Q: How does an antibody grip a site where aromatic rings lie among small polar side chains, acidic groups and open loop backbone? The target is probable endopeptidase p60 from Clavibacter sp., possibly one domain of it.

Target: MAFAKKQVLARKPYVWGDEGPNTFDCSGLVYAAYRSAGLGWPNWDRLNSSLYFSYTKHVPLSQLEPGDLLFYSYKGTVNTIHHISIYAGNGMMWEANSKDKGLLFSNIYSVKGLMPYGGRV

Starting Fv: VH: EVQLVESGGDLVKPGGSLKLSCAASRFTVKGQVFSWVRQTPDKRLEWVATIGPPDEPIYYPDSVKGRFTISRDNAKNTLYLQMSSLRSEDTAMYYCARQKNVALAYWGQGTSVTVSS VL: DVVMTQTPLSLPVSLGDQASISCRSSQSLLDSDGQTFLHWYLQKPGQSPKVLMYKVSNRASGVSDRFSGSGSGTDFTLKISRVEAEDLGVYFCSQNRNVLRTFGAGTKLELK

The two are predicted to dock like this:
């Protein structure tokens, strides 16, 4: 997503609970990226990571396409999802990682607990 | 103005089936999150079904799972709740509601279902 | 399931009173994304429920600024600064931290 790349290159900071325009958390970046592209559902809501998982079509990791959402959990369950990102293709993702690391372009396995299904909006 | 109109409520015997409709006007149902919520005779509200923006994410509580099916017909701009194996505890006013801002922002007027021998 | 407990179940008032309704959840509603999906609905006599407040403190369109919502974690409060006749009815709190939505039993706001 061009929006997510722009925010990473601008070194926008991570702030828990934020969805832009100047600070983002993991799901806030997903919200803002889809909104800025005019993509997503007709009333694209600011959801939490668990609801983004619940409301997307689940796609095996082998069938990911750029723009698909990736989910990370402590226990492999929806209630333990702790991170969400945007698949960029070629095993890479755009993410708002943490206060210390900020917004990144990362390998999809660089965050623990990658769930076996992504979400297609 | 968004409007939701439920219909199809009736008196049925235990074990019976019934299909409720929710007709939408002044917006399209495609790509929207909808829920069915029922209000039992004691006035408590209970969520019974949700259909996600794509039709594939569908969720039910354990109390109705396997007996109720939510669906959407985009051509008719209508949501449905197919109920089977009805029990007396399913007696309620059934509302359909559209989610916005993560809350159930728009509710219909409801349709009454009574399950009695 | 997240159990929502409202107090009081009945709240008799006079017009012009301040009213306060409590809602407690059996689990924290603060999610890992910093969001709290706690909402308030009003069901006036003979009507279907209508959204009053969403995400704790945001008023729905057309809702008077006499209504305010507050709270965090497990404890939430709806306040009405001056009760008017149009405010009478049953108030429900509700949560959807995930897809499994639950409601409180309701608080009936009624005239003394």
């Amino acid at each position: 997503m061009a929006f997510a790349k722009k925010q990473v290159l601008a070194r926008k900071p991570y702030v828990w609970g934020d969805e832009g325009p100047n600070t983002f958390d993991c799901s806030g970046l997903v919200y803002a990226a889809y909104r800025s592209a005019g993509l997503g559902w007709p009333n694209w809501d600011r959801l939490n990571s668990s609801l983004y998982f619940s409301y997307t079509k689940h796609v095996p990791l082998s069938q990911l396409e750029p723009g698909d959402l990736l989910f990370y959990s402590y226990k492999g369950t929806v209630n333990t999802i702790h991170h969400i990102s945007i698949y960029a293709g070629n095993g890479m993702m755009w993410e708002a990682n943490s206060k210390d690391k900020g917004l990144l372009f990362s390998n999809i396995y660089s965050v623990k607990g990658l769930m076996p299904y992504g979400g297609r909006v | 103005e968004v409007q939701l109109v439920e219909s199809g409520g009736d008196l049925v015997k235990p074990g019976g089936s019934l299909k409720l409709s929710c007709a939408a006007s002044r917006f399209t149902v495609k790509g929207q999150v909808f829920s069915w919520v029922r209000q039992t005779p004691d006035k408590r509200l209970e969520w019974v079904a949700t259909i996600g923006p794509p039709d594939e994410p569908i969720y039910y509580p354990d109390s109705v799972k396997g007996r109720f099916t939510i669906s959407r017909d985009n051509a008719k701009n209508t949501l449905y709740l197919q109920m089977s194996s009805l029990r007396s505890e399913d007696t309620a006013m059934y509302y359909c509601a559209r989610q916005k801002n993560v809350a159930l922002a728009y509710w219909g007027q409801g349709t009454s279902v009574t399950v009695s021998s | 399931d997240v159990v929502m407990t409202q107090t009081p179940l009945s709240l008799p008032v006079s017009l012009g009173d301040q009213a306060s309704i409590s809602c407690r959840s059996s689990q924290s509603l603060l999610d890992s994304d910093g969001q709290t999906f706690l909402h308030w609905y009003l069901q006036k006599p003979g009507q279907s429920p209508k959204v009053l407040m969403y995400k704790v403190s945001n008023r729905a369109s057309g809702v008077s600024d006499r209504f305010s919502g507050s709270g965090s974690g497990t404890d939430f409060t709806l306040k009405i600064s001056r009760v008017e006749a149009e405010d009478l009815g049953v108030y429900f709190c509700s949560q959807n931290r995930n897809v499994l939505r639950t409601f409180g039993a309701g608080t009936k706001l009624e005239l003394k």

A: It has to cover the rings while giving buried polar groups hydrogen-bond partners. Every structure and binding effect here is a computed estimate, not a measurement. Numbering is sequential along each chain; antibody residues are marked VH or VL, and unmarked residues are the target's. Each round modifies the incumbent, the best design so far.

Q: What does VH Pro54Trp + VL Asn96Lys do to the strength of the complex?

A: It is predicted to weaken it greatly. Originally VH Pro54 rests against Trp41 and VL Asn96 grazes Leu51. The variant cannot be placed reliably, so neither the bulk nor the charge can be singled out.

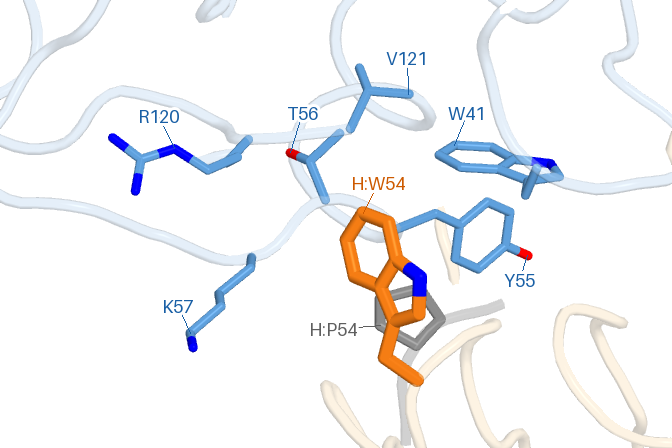
VH Pro54Trp near Trp41, Tyr55 and Lys57, with the old side chain gray, the new one orange and target residues blue. Throughout, dashed lines are the polar contacts of just the one model drawn; only those that persist from model to model count as bonds in the text.

Q: Does VH Gly31Lys + VH Pro57Leu + VL Val99Ile weaken binding?

A: No, predicted binding looks unaffected. VH Lys31 settles against Pro42, VH Leu57 keeps Tyr55 and adds Thr56, and VL Ile99 meets Tyr55 as valine does. The extra packing brings no clear gain, so the start stays.

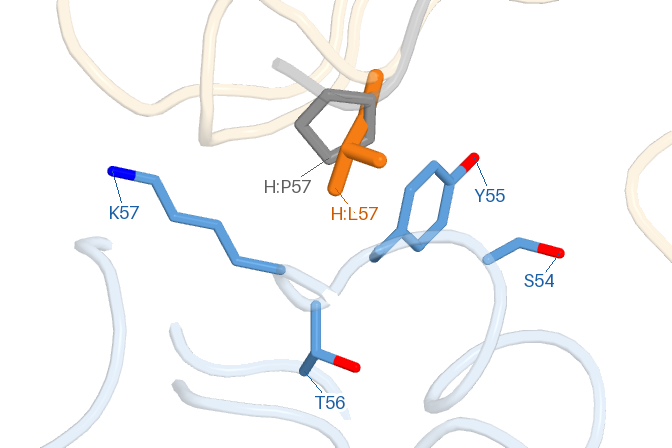
VH Pro57Leu beside Tyr55 and Thr56.

Q: Is VL Gly34Ile + VL Asn98His an upgrade over the incumbent?

A: No, it's a predicted downgrade. VL Gly34 skims Trp16, and VL Asn98 hydrogen-bonds to Asn79. Losing that amide or glycine's flexibility may hurt, but there is no dependable structure to say.

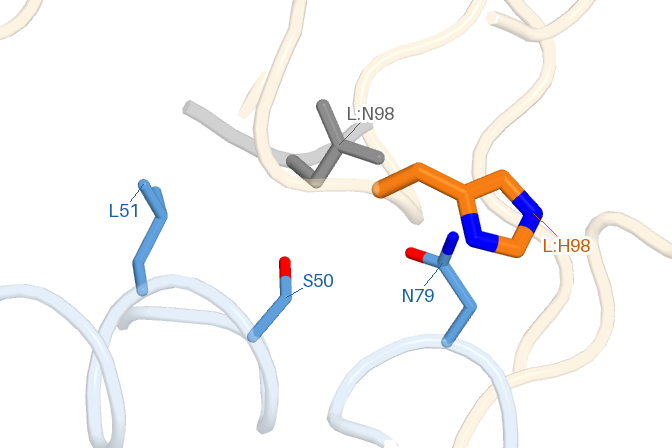
VL Asn98His near Ser50, Leu51 and Asn79.

Q: How does VL Leu30Phe + VL Asp31Gln + VL Asn96Gln compare with the incumbent?

A: It probably matches it in modelled binding, and is not kept. VL Phe30 preserves the packing on Trp16, VL Gln31 trades the Asn48 contacts for a backbone hydrogen bond to Trp16, and VL Gln96 bonds to Tyr55. Other bonds to Ile81 and Asn48 disappear, so gains and losses may cancel.

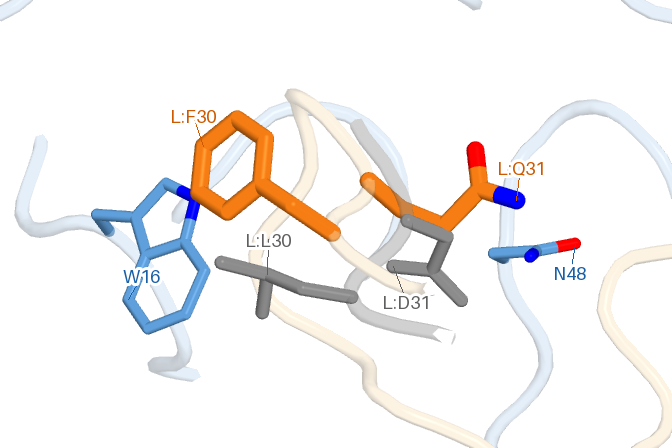
VL Asp31Gln and VL Leu30Phe with Trp16 and Asn48.

Q: Is binding better after VH Pro53Leu + VL Leu30Arg + VL Asp31Lys, or not?

A: Not. It's predicted to be far worse, with no trustworthy arrangement. In the incumbent, VH Pro53 lies against Trp41 and Tyr55, VL Leu30 covers Trp16, and VL Asp31 bonds to Asn48. Disturbing both aromatic patches together may be too much.

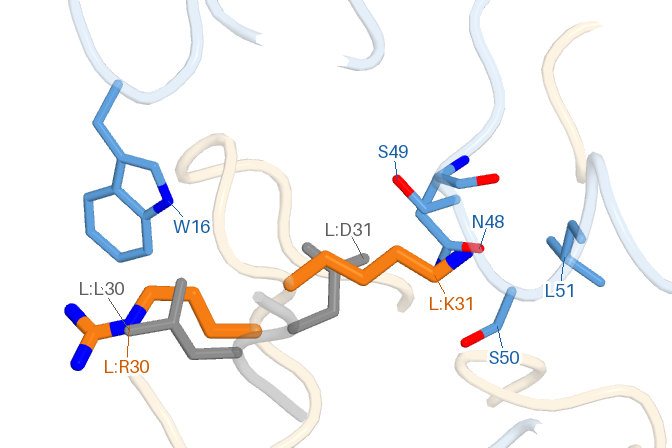
VL Asp31Lys and VL Leu30Arg, overlaid on the earlier pose, near Trp16 and Asn48.

Q: What does VH Pro57Glu + VH Arg98Pro + VL Phe37Lys do to the complex?

A: It weakens it sharply in the prediction, leaving the geometry uncertain. Charges replace VH Pro57, on Tyr55, and VL Phe37, whose ring covers Leu47, Asn48 and Leu51. Lysine plausibly suits those leucines poorly. VH Arg98 only brushes Asn43, but proline there could distort CDR-H3.

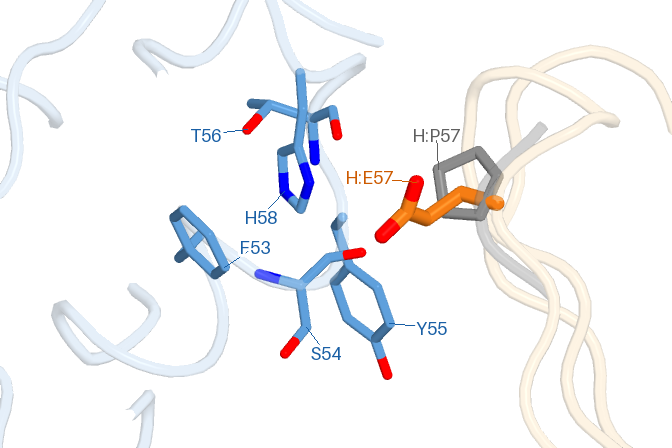
VH Pro57Glu, overlaid on the earlier pose, near Ser54, Tyr55 and Thr56.

Q: Does VL Ser32Ile + VL Gly34Asp weaken binding?

A: No, computed binding is about level, and the incumbent stays. VL Ile32 exchanges hydrogen bonds with Trp16 and Ile81 for packing on His82, perhaps an even trade. VL Asp34 finds no lasting partner.

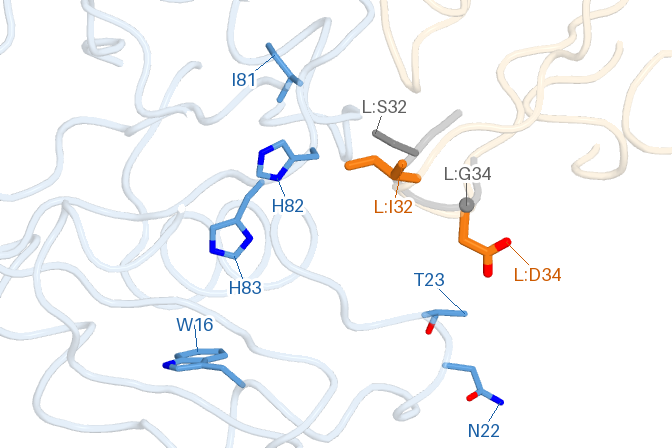
VL Ser32Ile and VL Gly34Asp near Trp16, Ile81 and His82.

Q: Is VH Glu56Ile + VH Arg98His + VL Asp33Tyr an upgrade?

A: No, it's a large predicted downgrade. It removes the salt bridge from VH Glu56 to Lys57, and the carboxylate of VL Asp33, which bonds to Ser27 and Ser49. These seem likelier causes than the faint Asn43 contact of VH Arg98, though the new contacts are unresolved.

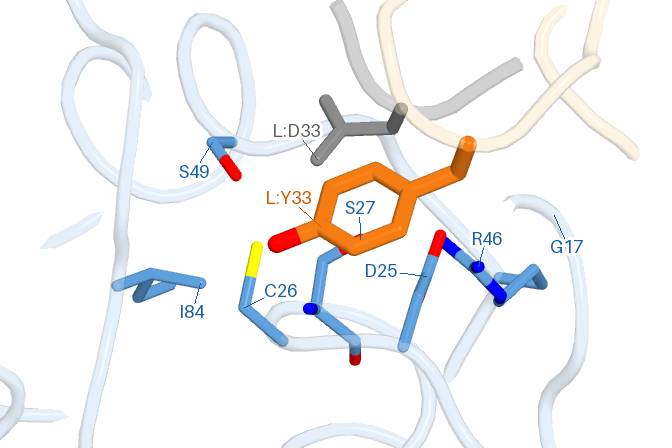
VL Asp33Tyr, overlaid on the earlier pose, near Asp25, Ser27 and Ser49.

Q: Is binding better after VH Pro53Ile + VL Asp31Met + VL Ser32Leu, or not?

A: Not. It's expected to be much worse, and no convincing complex emerges. Greasy side chains cannot reproduce the hydrogen bonds from VL Asp31 to Asn48 and VL Ser32 to Ile81. Isoleucine may also fit Trp41 and Tyr55 less neatly than proline's compact ring.

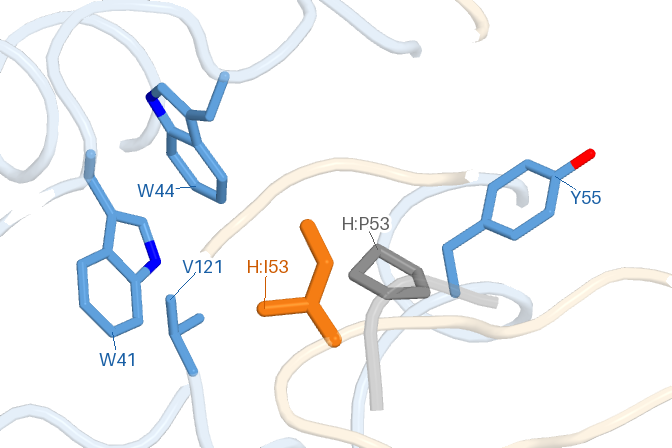
VH Pro53Ile near Trp41, Trp44 and Tyr55.

Q: What does VH Tyr59Ser + VL Asp31Thr do to binding strength?

A: It lowers the predicted strength severely. VH Tyr59 leans on Ser54 and bonds to its backbone, a reach serine probably lacks. The bond from VL Asp31 to Asn48 is also at risk, and without a settled structure the two effects cannot be separated.

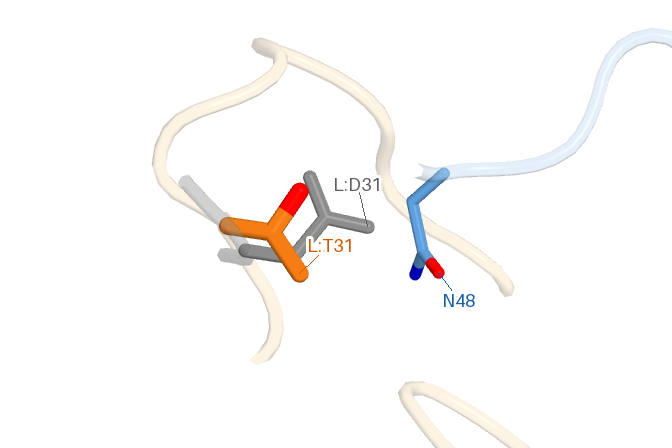
VL Asp31Thr beside Asn48.

Q: Does VH Gly52Leu + VL Ser32Tyr + VL Asp33Lys weaken binding?

A: Yes, heavily, by the prediction, so the start remains the incumbent. Leucine may crowd Tyr55, which VH Gly52 just reaches, and VL Ser32 gives up its hydroxyl near Ile81. Lysine's side chain cannot accept hydrogen bonds from Ser27 and Ser49. These are inferences, since the variant's placement is unclear.

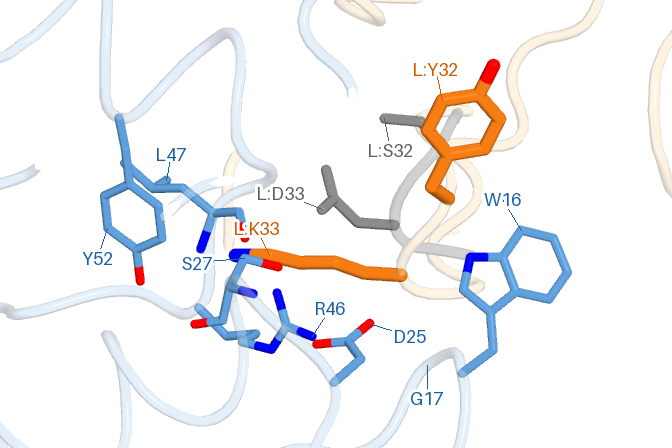
VL Asp33Lys and VL Ser32Tyr, overlaid on the earlier pose, near Trp16, Asp25 and Ser27.

Q: Is VH Pro54Asn + VH Pro57Asn + VL Gln35Leu an upgrade?

A: Yes, it's a predicted upgrade and becomes the incumbent. VH Asn57 still touches Tyr55 and adds hydrogen bonds to the backbone of Ser54 and Thr56, which proline's side chain cannot make. VL Leu35 packs against Asn48, whereas glutamine merely skirts Gly17 and Arg46. VH Asn54 gives up Trp41, while new backbone bonds join VH Val102 to Asp45 and VL Asp33 to Gly17. No single substitution can claim the gain.

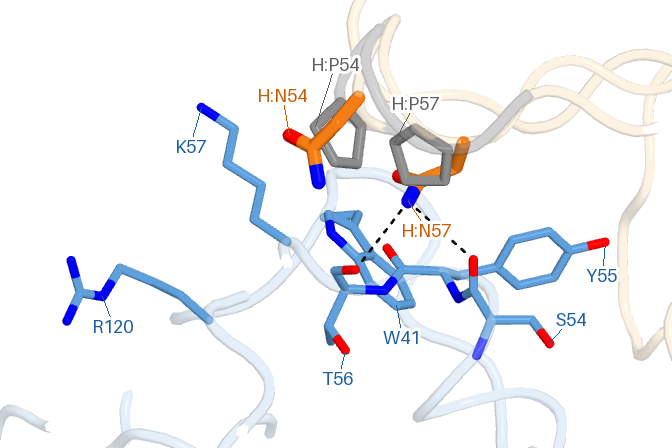
VH Pro57Asn and VH Pro54Asn with Trp41, Ser54, Tyr55 and Thr56.

Q: How does VH Thr28Ser + VH Gln99Glu + VL Asp31Ser compare with that incumbent?

A: It probably outperforms it in modelled binding, and all three carry forward. VH Gln99 only grazes Tyr55 in that incumbent, while VH Glu99 packs against it and forms a hydrogen bond; a carboxylate is a good acceptor for a phenol. VL Ser31 stays against Asn48 without the hydrogen bond, and VH position 28 has no steady contact either way. VL Val99 leaves Tyr55, but VL Asp33 no longer sits close to Asp25, possibly easing repulsion.

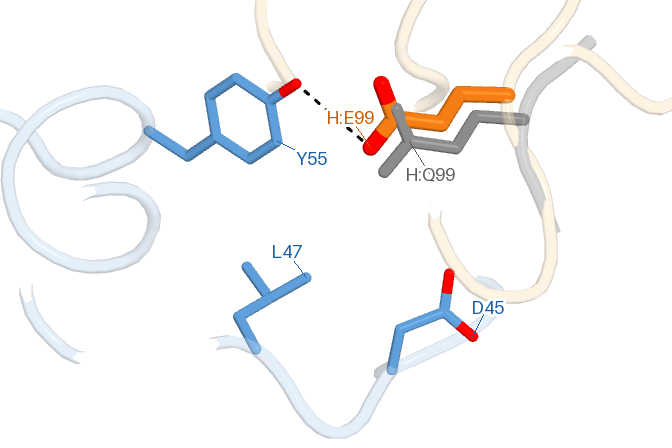
VH Gln99Glu with Asp45, Leu47 and Tyr55.

Q: Is binding better after VL Ser32Leu + VL Asp33Tyr + VL Arg97Asn, or not?

A: Not. It's computed to be worse. VL Tyr33 lies against Trp16, Asp25, Cys26 and Ser27 but forfeits the hydrogen bonds to Gly17, Ser27 and Ser49. VL Leu32 swaps its position's bonds for contact with His82. VL Asn97 retains the backbone bond to Asn48, while VL Asn98 loses Asn79. Packing apparently fails to repay the lost polar network.

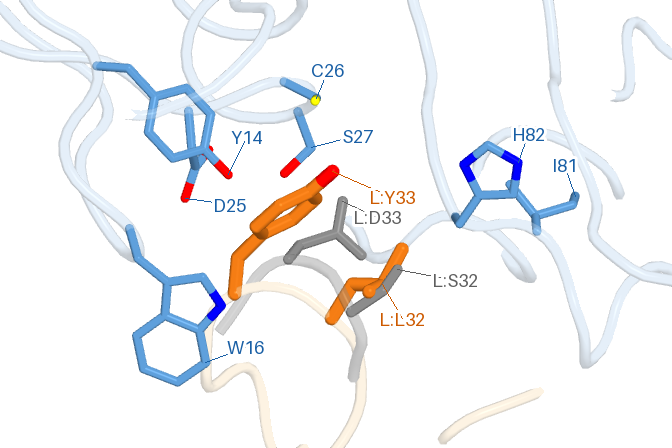
VL Asp33Tyr and VL Ser32Leu with Trp16, Asp25, Ser27 and His82.

Q: What does VH Gly52Ala + VL Ser32Tyr do to the strength of the complex?

A: It is predicted to strengthen it, and both are kept. The methyl of VH Ala52 meets Tyr55, although VH Asn57 loses packing nearby. VL Tyr32 keeps the backbone bond to Trp16, drops the one to Ile81, and spreads its ring over Tyr74, Thr80 and His82. The earlier loss involving this tyrosine therefore probably reflects its companions.

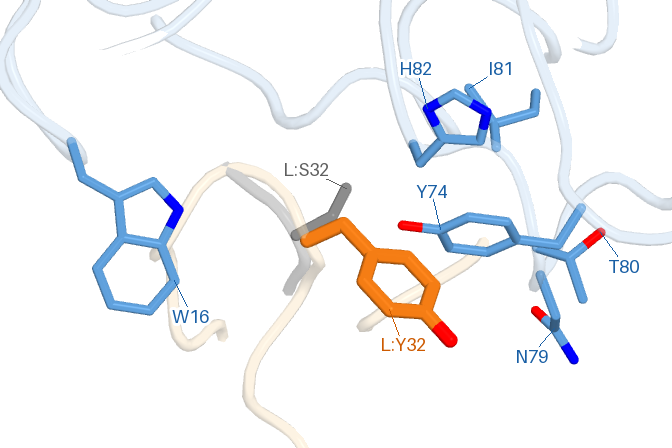
VL Ser32Tyr with Trp16, Tyr74, Thr80 and His82.

Q: Which design comes out best overall?

A: That one, with a confidently modelled interface and far better predicted binding than the start. It carries VH Thr28Ser + Gly52Ala + Pro54Asn + Pro57Asn + Gln99Glu, and VL Asp31Ser + Ser32Tyr + Gln35Leu.

Sequence: VH: EVQLVESGGDLVKPGGSLKLSCAASRFSVKGQVFSWVRQTPDKRLEWVATIAPNDENIYYPDSVKGRFTISRDNAKNTLYLQMSSLRSEDTAMYYCAREKNVALAYWGQGTSVTVSS VL: DVVMTQTPLSLPVSLGDQASISCRSSQSLLSYDGLTFLHWYLQKPGQSPKVLMYKVSNRASGVSDRFSGSGSGTDFTLKISRVEAEDLGVYFCSQNRNVLRTFGAGTKLELK

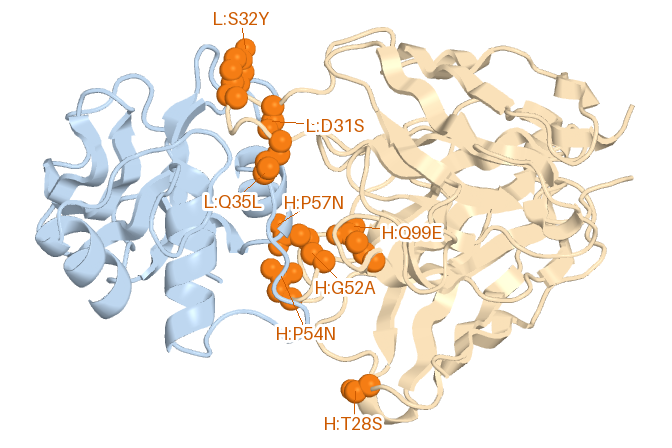
The whole final complex, target pale blue and binder pale orange, with side chains that differ from the start as orange spheres.

Q: What does this target want from a binder?

A: Around Tyr55 and Trp41, the predictions favor compact packing from VH Ala52 and VH Pro53, with an acceptor for Tyr55 at VH Glu99. They favor side chains that hydrogen-bond to the neighboring target backbone, as VH Asn57 and VH Tyr59 do.

Elsewhere they favor a small VL Ser31 beside Asn48, an aromatic VL Tyr32 against His82, and nonpolar VL Leu30, VL Leu35 and VL Phe37 over Trp16 and the Asn48 region. Polar anchors come from VL Asp33, at Ser27 and Ser49, and VL Asn98, at Asn79.

They disfavor every combination that replaces VL Asp33 or VH Pro53, along with those that shorten VH Tyr59, put lysine at VL 37, or add much bulk at VH 52 or VH 54. Since substitutions always come in groups, each single-position preference remains an inference.